# Mutating a minibinder against a Methylosinus multi-ubiquitin domain-containing protein

Target, a multi-ubiquitin domain-containing protein from Methylosinus: MESRIKLIDVDRPDEPLEVEVERVMESTLRVLVPNTVIRFELRRPSEDAPFEGAVGGRYFIFEPQPRASEPSASKIKTRRK

Starting minibinder, 86 residues: GPFNKIVSKAKMKEVMKLFDRLAKLLFKEEDMKEVERRAKKARKAGKKGVTARELLNRLTEIAKLFPGEESARQFVESFRELLAQQ

Folding the sequences together gives this model.
């Protein structure tokens, strides 16, 4: 498990925010902006959804590792196992 | 108190480097013109000699541009922690 991850702001995708992961739960990430005391949470409604959260005036998304055989964007594709 | 000391040049450089990084990452683009205006004033105060208290006050005024008081408080606290190390 990586102790640092990159969060994506869809309005500024070329400027990801690198954060330290302090706590990982099933539907919640608690993260720290490095060299600050700024902490915030990202949450997901299901295991198949990205984590999302806000800090300051910006909103971030984090997609954990894709599922082994199927990207989320292709849920409608024909199954293969 | 401990924040009545003048911020050293080295510490001022650290503070403004952190500020530039956080402001670019956290403020909305539409607020950046005003953020940079206030940051320029803080830099000028630092060049003349500014106490840690006054610098924190200026940073607190900039943090008021955040939507949400918790994020603004955390922003200011990051600089309070950095200044407490001098």
């Amino acid at each position: 498990m990586e102790s640092r991850i990159k969060l994506i702001d869809v309005d500024r995708p070329d400027e990801p925010l690198e954060v330290e992961v302090e706590r990982v739960m099933e539907s919640t990430l608690r993260v720290l902006v490095p060299n600050t005391v700024i902490r915030f949470e990202l949450r997901r409604p299901s295991e198949d959804a990205p984590f999302e959260g806000a800090v300051g005036g910006r909103y971030f998304i984090f997609e954990p590792q894709p599922r082994a055989s199927e990207p989320s964007a292709s849920k409608i594709k024909t199954r293969r196992k | 108190g401990p924040f009545n000391k003048i911020v050293s040049k080295a510490k001022m450089k650290e503070v403004m480097k952190l500020f530039d990084r956080l402001a670019k990452l956290l403020f909305k683009e539409e607020d950046m013109k005003e953020v940079e205006r206030r940051a320029k004033k803080a830099r000028k105060a630092g060049k003349k000699g500014v106490t840690a208290r006054e610098l924190l006050n200026r940073l607190t005024e900039i943090a008021k541009l955040f939507p949400g008081e918790e994020s603004a408080r955390q922003f200011v606290e990051s600089f309070r922690e950095l200044l407490a190390q001098q």

The site on the target includes a loop running from Val33 to Ile38, followed by the strand residue Arg39, and a short loop of Gly56 and Gly57 flanked by Val55 and Arg58. Leu17 and Phe60 add nonpolar surface from the strands, while Arg12 and Glu15 supply charges. The binder meets this site with helix 1, helix 4 and residues in its loops.

All structures here are predicted, and the binding outcomes are computed from them rather than measured. Each trial mutates the running best, which at first is the starting design. Mutated residues always belong to the binder.

## Trial 1: Lys24 to Trp and Leu25 to Gly

Consider Lys24 to Trp with Leu25 to Gly, a pair predicted to worsen binding. In helix 1, Lys24 forms a salt bridge with target Glu15 and hydrogen-bonds through its backbone to Arg12 and Arg58, while Leu25 rests on target Leu17. The variant cannot be placed reliably on the target. Lost charge, lost packing or a helix loosened by glycine could each contribute.

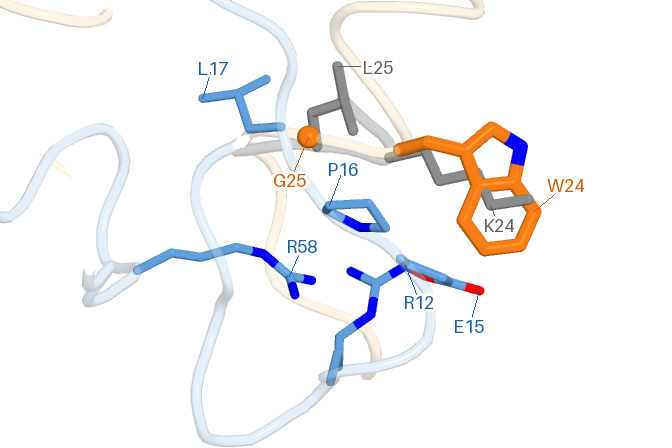
Leu25 to Gly and Lys24 to Trp, with old side chains in gray, new ones in orange, and target Arg12, Glu15, Leu17 and Arg58 in blue. Dashes in these pictures mark polar contacts in a single prediction; the discussion ignores those that don't recur across predictions.

## Trial 2: Leu26 to Ala and Glu81 to Met

The variant carrying Leu26 to Ala and Glu81 to Met is expected to lose affinity. Leu26 in helix 1 lies against target Val55 and shares a backbone hydrogen bond with Gly57; Glu81 in helix 4 contacts target Val37. No dependable complex emerges. Alanine may be too short to cover Val55, though neither mutation is isolated.

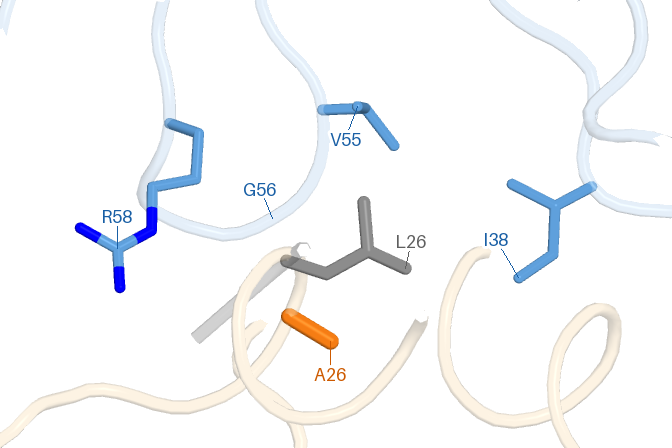
Leu26 to Ala near target Ile38, Val55, Gly56 and Arg58.

## Trial 3: Lys24 to Thr and Pro67 to Val

Lys24 to Thr with Pro67 to Val seems unfavorable to predicted binding. Threonine lacks the charge that pairs with target Glu15, and valine gives up the rigid ring that the binder's loop lays over target Gly56 and Gly57. Either loss might explain why the variant's placement is uncertain.

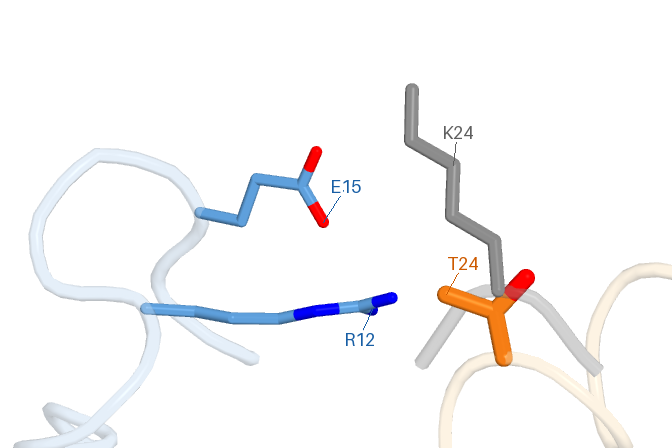
Lys24 to Thr near target Arg12 and Glu15.

## Trial 4: Leu26 to Asp

Leu26 to Asp leads to a predicted affinity loss. This single mutation leaves the binding mode unresolved. Leucine covers nonpolar target Val55, where a carboxylate would probably shed water with little compensation.

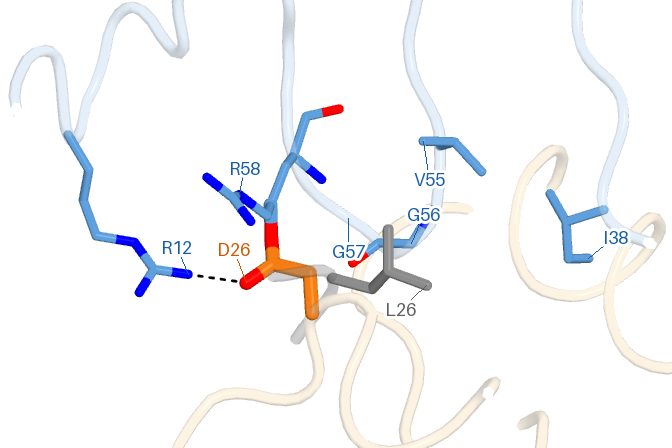
Leu26 to Asp among target Arg12, Ile38 and Val55 through Arg58.

## Trial 5: Leu25 to Phe and Ser78 to Tyr

For Leu25 to Phe with Ser78 to Tyr, the computed call is unfavorable. Ser78 in helix 4 sits against target Thr36 and hydrogen-bonds to the Val37 backbone, a close approach that tyrosine may obstruct. Phenylalanine may also fit poorly beside target Leu17, but no trustworthy complex is available to tell.

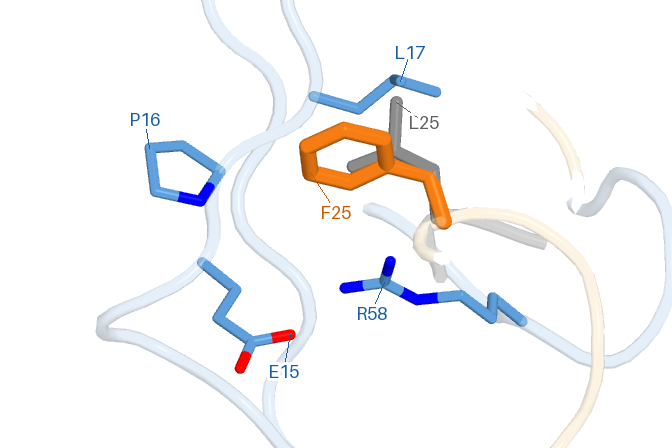
Leu25 to Phe near target Glu15, Pro16, Leu17 and Arg58.

## Trial 6: Leu26 to Gln and Pro67 to Thr

Leu26 to Gln with Pro67 to Thr weakens modelled binding. The original residues together cover target Val55 through Gly57. Both replacements are more polar and plausibly suit that stretch less well, although the variant's contacts cannot be assigned.

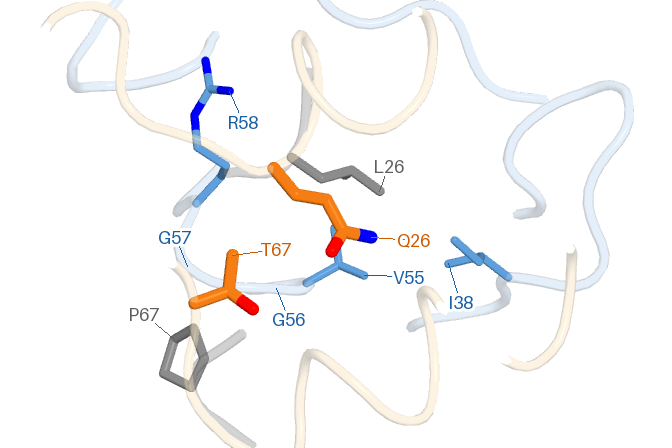
Leu26 to Gln and Pro67 to Thr around target Ile38 and Val55 through Arg58.

## Trial 7: Phe66 to Ile and Ser78 to Thr

Consider Phe66 to Ile with Ser78 to Thr, a pair predicted to improve binding. Thr78 keeps serine's contact with target Thr36 and its bond to the Val37 backbone, while adding a methyl group. In the loop, Ile66 only grazes target Gly56, where phenylalanine makes fuller contact, and binder Gln74 gains packing against target Val37. Helix 4 may sit more snugly, but the credit cannot be divided. Both mutations carry forward.

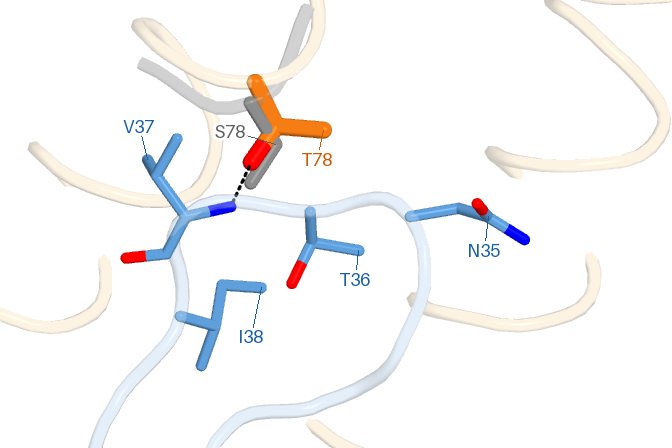
Ser78 to Thr beside target Asn35, Thr36, Val37 and Ile38.

## Trial 8: Leu18 to Ser

The Leu18 to Ser variant is expected to lose affinity. Leu18 in helix 1 brushes target Asn35 and Thr36, whereas serine makes no lasting contact. Binder Gln74 also loses its packing against target Val37, suggesting that this peripheral leucine supports the neighboring interface.

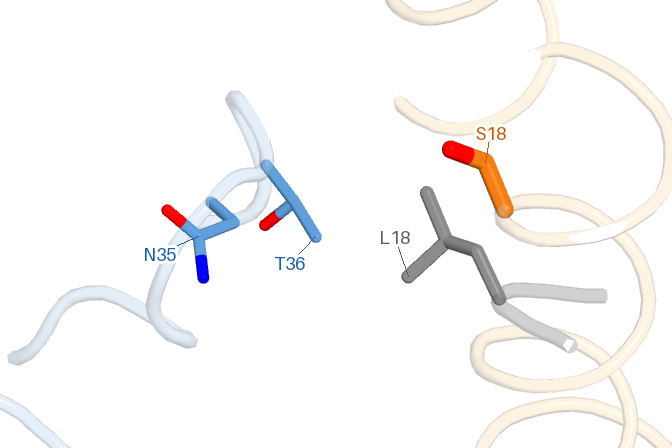
Leu18 to Ser near target Asn35 and Thr36.

## Trial 9: Leu22 to Lys and Glu81 to Val

Placed in the running best, Leu22 to Lys with Glu81 to Val seems highly unfavorable to predicted binding. Leu22 in helix 1 nestles against target Thr36 and Ile38, while Glu81 now only skims Val37. The variant finds no convincing orientation. Burying lysine's charge is a plausible cause, though valine is also a poor helix former.

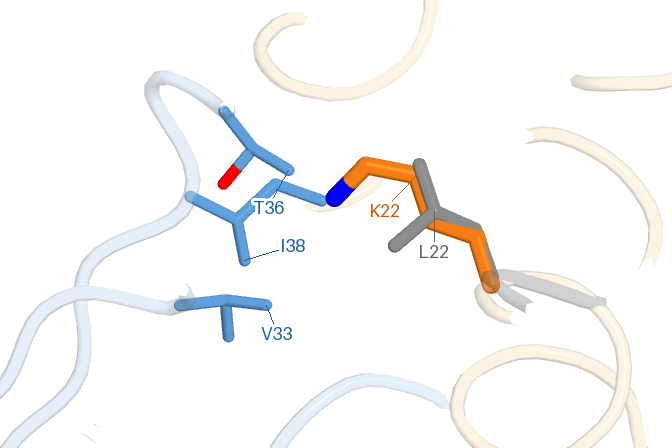
Leu22 to Lys, laid onto the earlier design's pose, with target Val33, Thr36 and Ile38.

## Trial 10: Glu29 to Leu

Glu29 to Leu gives roughly equal predicted affinity. This helix 2 position trades a salt bridge with target Arg12 for faint contact with Arg12 and Arg58. The bridge appears dispensable, and the running best stays as it is.

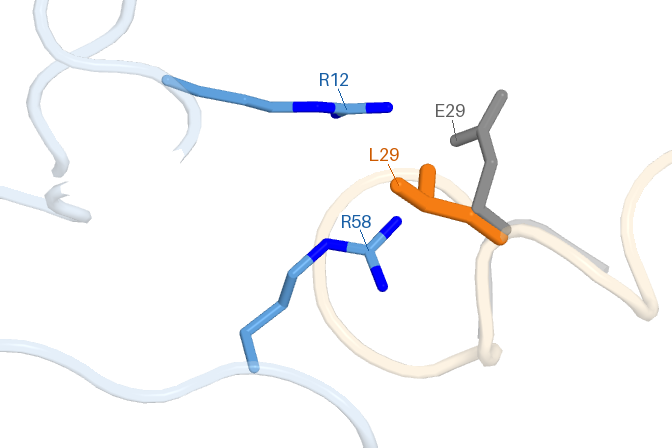
Glu29 to Leu near target Arg12 and Arg58.

## Trial 11: Leu25 to Glu and Thr78 to Tyr

For Leu25 to Glu with Thr78 to Tyr, the computed call is strongly unfavorable. In the running best, Leu25 lies against target Leu17, Val33, Val55 and Phe60. Glutamate would bring negative charge to this patch, near target Glu15, and tyrosine is unlikely to reproduce threonine's bond to the Val37 backbone. Both explanations are inferences, since the variant has no reliable placement.

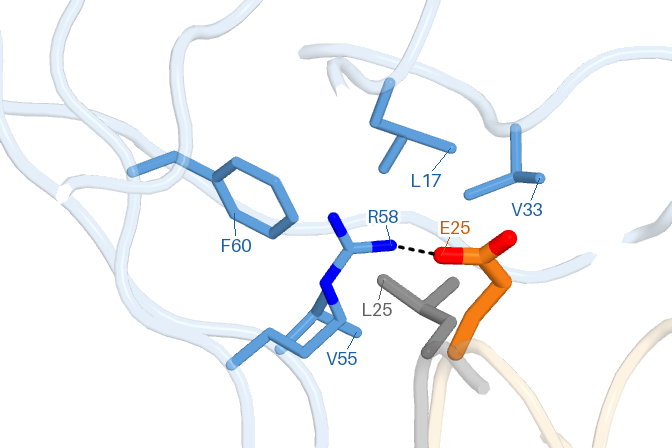
Leu25 to Glu among target Leu17, Val33, Val55, Arg58 and Phe60.

## Trial 12: Gln74 to Phe and Glu77 to Leu

Gln74 to Phe with Glu77 to Leu greatly weakens modelled binding. From helix 4, Gln74 contacts target Val37 and Ile38, and Glu77 leans on Val37. Although these partners are nonpolar, the greasier replacements yield no well-defined complex, perhaps because their shapes fit poorly.

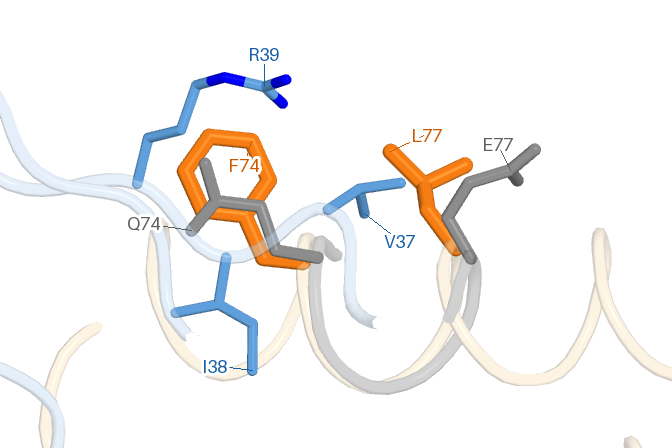
Gln74 to Phe and Glu77 to Leu beside target Val37, Ile38 and Arg39.

## Trial 13: Lys24 to Arg and Glu81 to Ile

Consider Lys24 to Arg with Glu81 to Ile, a pair predicted to improve binding greatly. Position 24 stays positive, and its backbone, bonded only to target Arg58 in the running best, now engages Arg12 too. Ile81 touches target Val37 as lightly as glutamate does, but without the charge. These modest differences do not fully explain so large a gain. Both mutations carry forward.

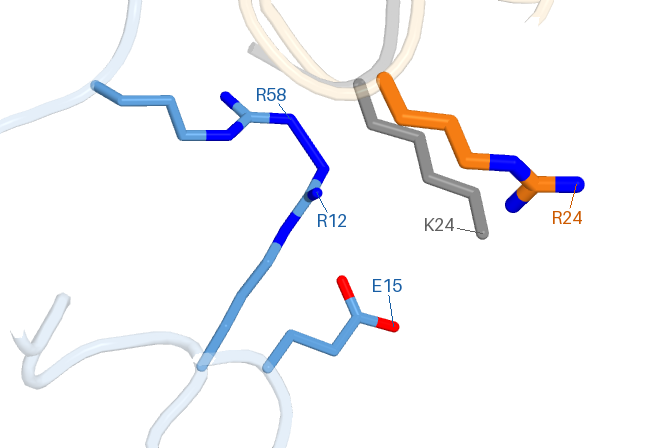
Lys24 to Arg near target Arg12, Glu15 and Arg58.

## Trial 14: Gly1 to Asn and Lys13 to Glu

The variant with Gly1 to Asn and Lys13 to Glu is expected to keep about the affinity of the running best. Neither the chain's first residue nor this helix 1 position holds a target contact, before or after. The pair is not kept.

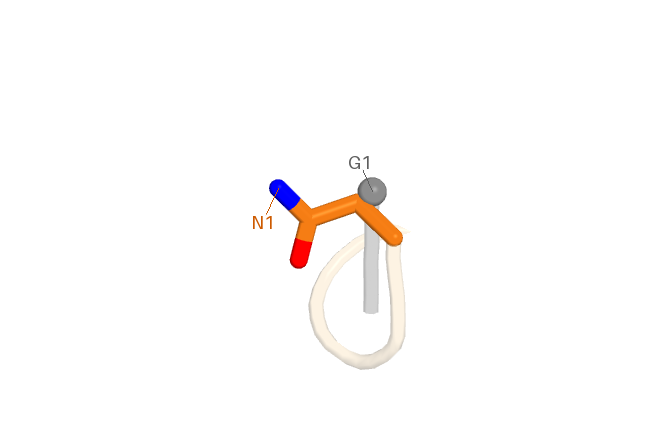
Gly1 to Asn, with no target residue close enough to draw.

## Trial 15: Ser71 to Thr

Ser71 to Thr seems favorable to predicted binding. In helix 4, serine hydrogen-bonds to the backbone of target Gly56; threonine instead makes light contact with Ile38, Val55 and Gly56. Its methyl group may fill a small gap between the two target loops, outweighing the lost bond. Thr71 joins the running best.

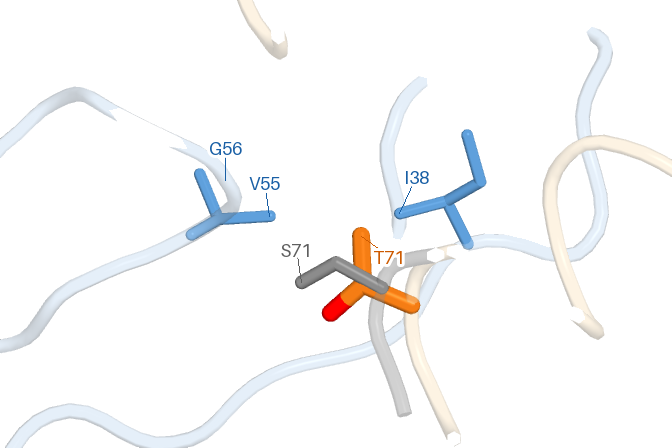
Ser71 to Thr beside target Ile38, Val55 and Gly56.

## Trial 16: Ala10 to Lys and Arg73 to Glu

Ala10 to Lys with Arg73 to Glu comes out near parity in predicted affinity. These positions, in helices 1 and 4, have no persistent target partner in either design, which probably explains their tolerance of altered charge. Neither mutation is retained.

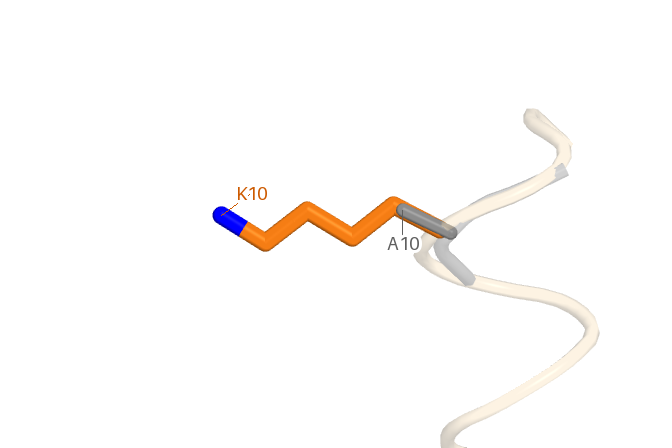
Ala10 to Lys, with no target residue within drawing range.

## Trial 17: Arg21 to Lys

For Arg21 to Lys, the computed call is neutral. Arg21 in helix 1 hydrogen-bonds to the backbone of target Pro34, and lysine loses that contact without replacing it. The bond apparently adds little. The running best keeps arginine.

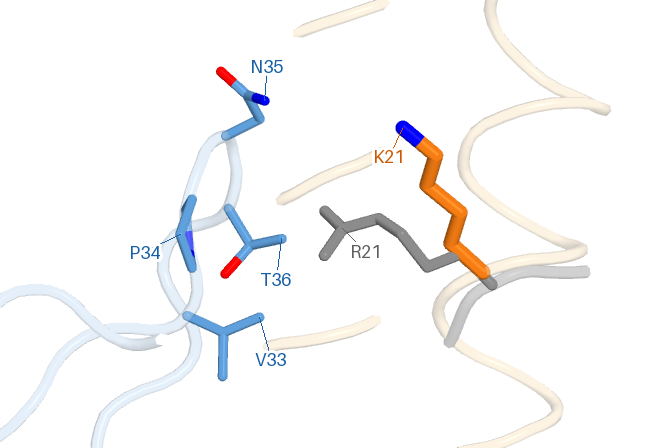
Arg21 to Lys near target Val33, Pro34, Asn35 and Thr36.

## Trial 18: Phe27 to His and Glu77 to Leu

Phe27 to His with Glu77 to Leu sharply weakens modelled binding. The binder docks differently: loop residue 27 loses its glancing contact with target Gly57, and residue 77 leaves target Val37 for Leu17 and Arg58. Leucine may encourage a competing arrangement. It also features in the large loss of trial 12, but in neither case is it tested alone.

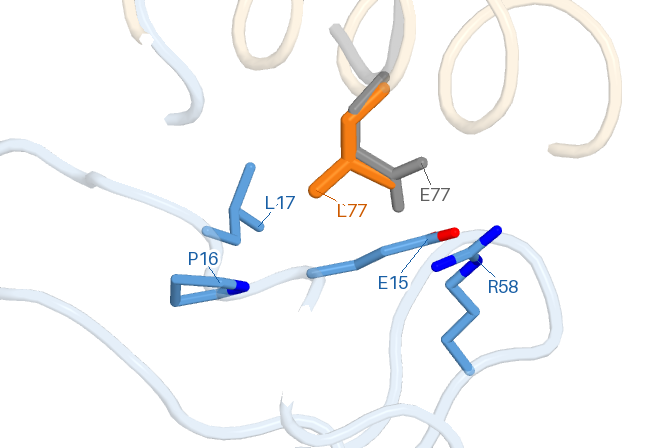
Glu77 to Leu, with the old binder laid onto the new pose, near target Glu15, Pro16, Leu17 and Arg58.

## Trial 19: Leu25 to Arg and Ile66 to Phe

Consider Leu25 to Arg with Ile66 to Phe, a pair predicted to leave binding about the same. Arg25 keeps target Leu17 but gives up Val33, Val55 and Phe60, gaining a salt bridge with Glu15 and a hydrogen bond to the Pro16 backbone. Phe66 presses against target Gly56.

Elsewhere, binder Lys28 meets target Gly57, binder Thr71 packs against and hydrogen-bonds to Gly56, and binder Leu22 loses target Ile38. The gains may offset the losses, and the pair is not carried forward.

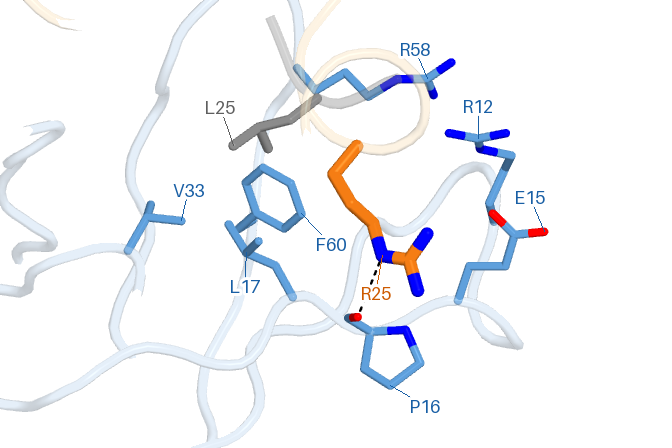
Leu25 to Arg among target Glu15, Pro16, Leu17, Val33 and Phe60.

## The overall best design

The best design is the trial 15 variant: GPFNKIVSKAKMKEVMKLFDRLARLLFKEEDMKEVERRAKKARKAGKKGVTARELLNRLTEIAKLIPGEETARQFVETFRILLAQQ

It carries Lys24 to Arg, Phe66 to Ile, Ser71 to Thr, Ser78 to Thr and Glu81 to Ile, and its predicted binding is far better than that of the start. In its confidently modelled interface, Arg24 forms a salt bridge with target Glu15, and Gln74 hydrogen-bonds to the backbone of target Arg39.

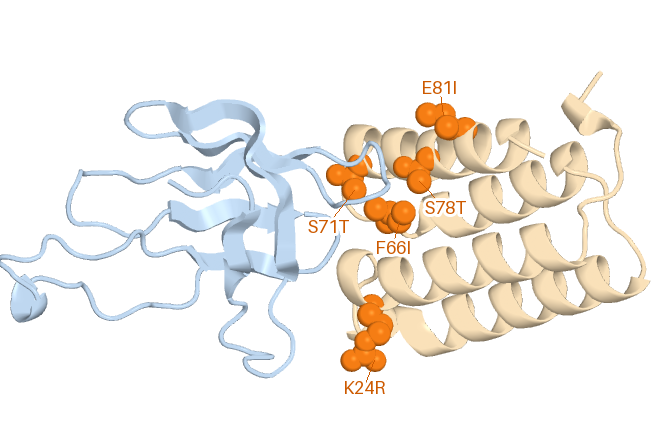
The final complex, with the target in pale blue, the binder in pale orange and side chains that differ from the start as orange spheres.

## What this target wants from a binder

On helix 1, the predictions favor leucines at 22, 25 and 26, covering target Ile38, the patch around Leu17, and Val55 respectively, with Leu18 in support. Position 25 can also take arginine, which reaches target Glu15, at least alongside Phe66. Position 24 does best with a positive side chain, particularly arginine when paired with Ile81.

On helix 4, they favor small threonines: Thr71 beside target Ile38 and Val55, and Thr78, introduced with Ile66, bonding to the target's Val37 backbone. Binder Gln74 and Glu77 are best left against Val37, and Pro67 over the target's glycine loop.

The predictions disfavor aspartate at 26 and serine at 18. With less certainty, because the mutations come in pairs, they also disfavor lysine at 22, uncharged residues at 24, glycine, phenylalanine or glutamate at 25, aromatic bulk at 74 or 78, and leucine at 77. The charge changes tried away from the interface bring no predicted benefit.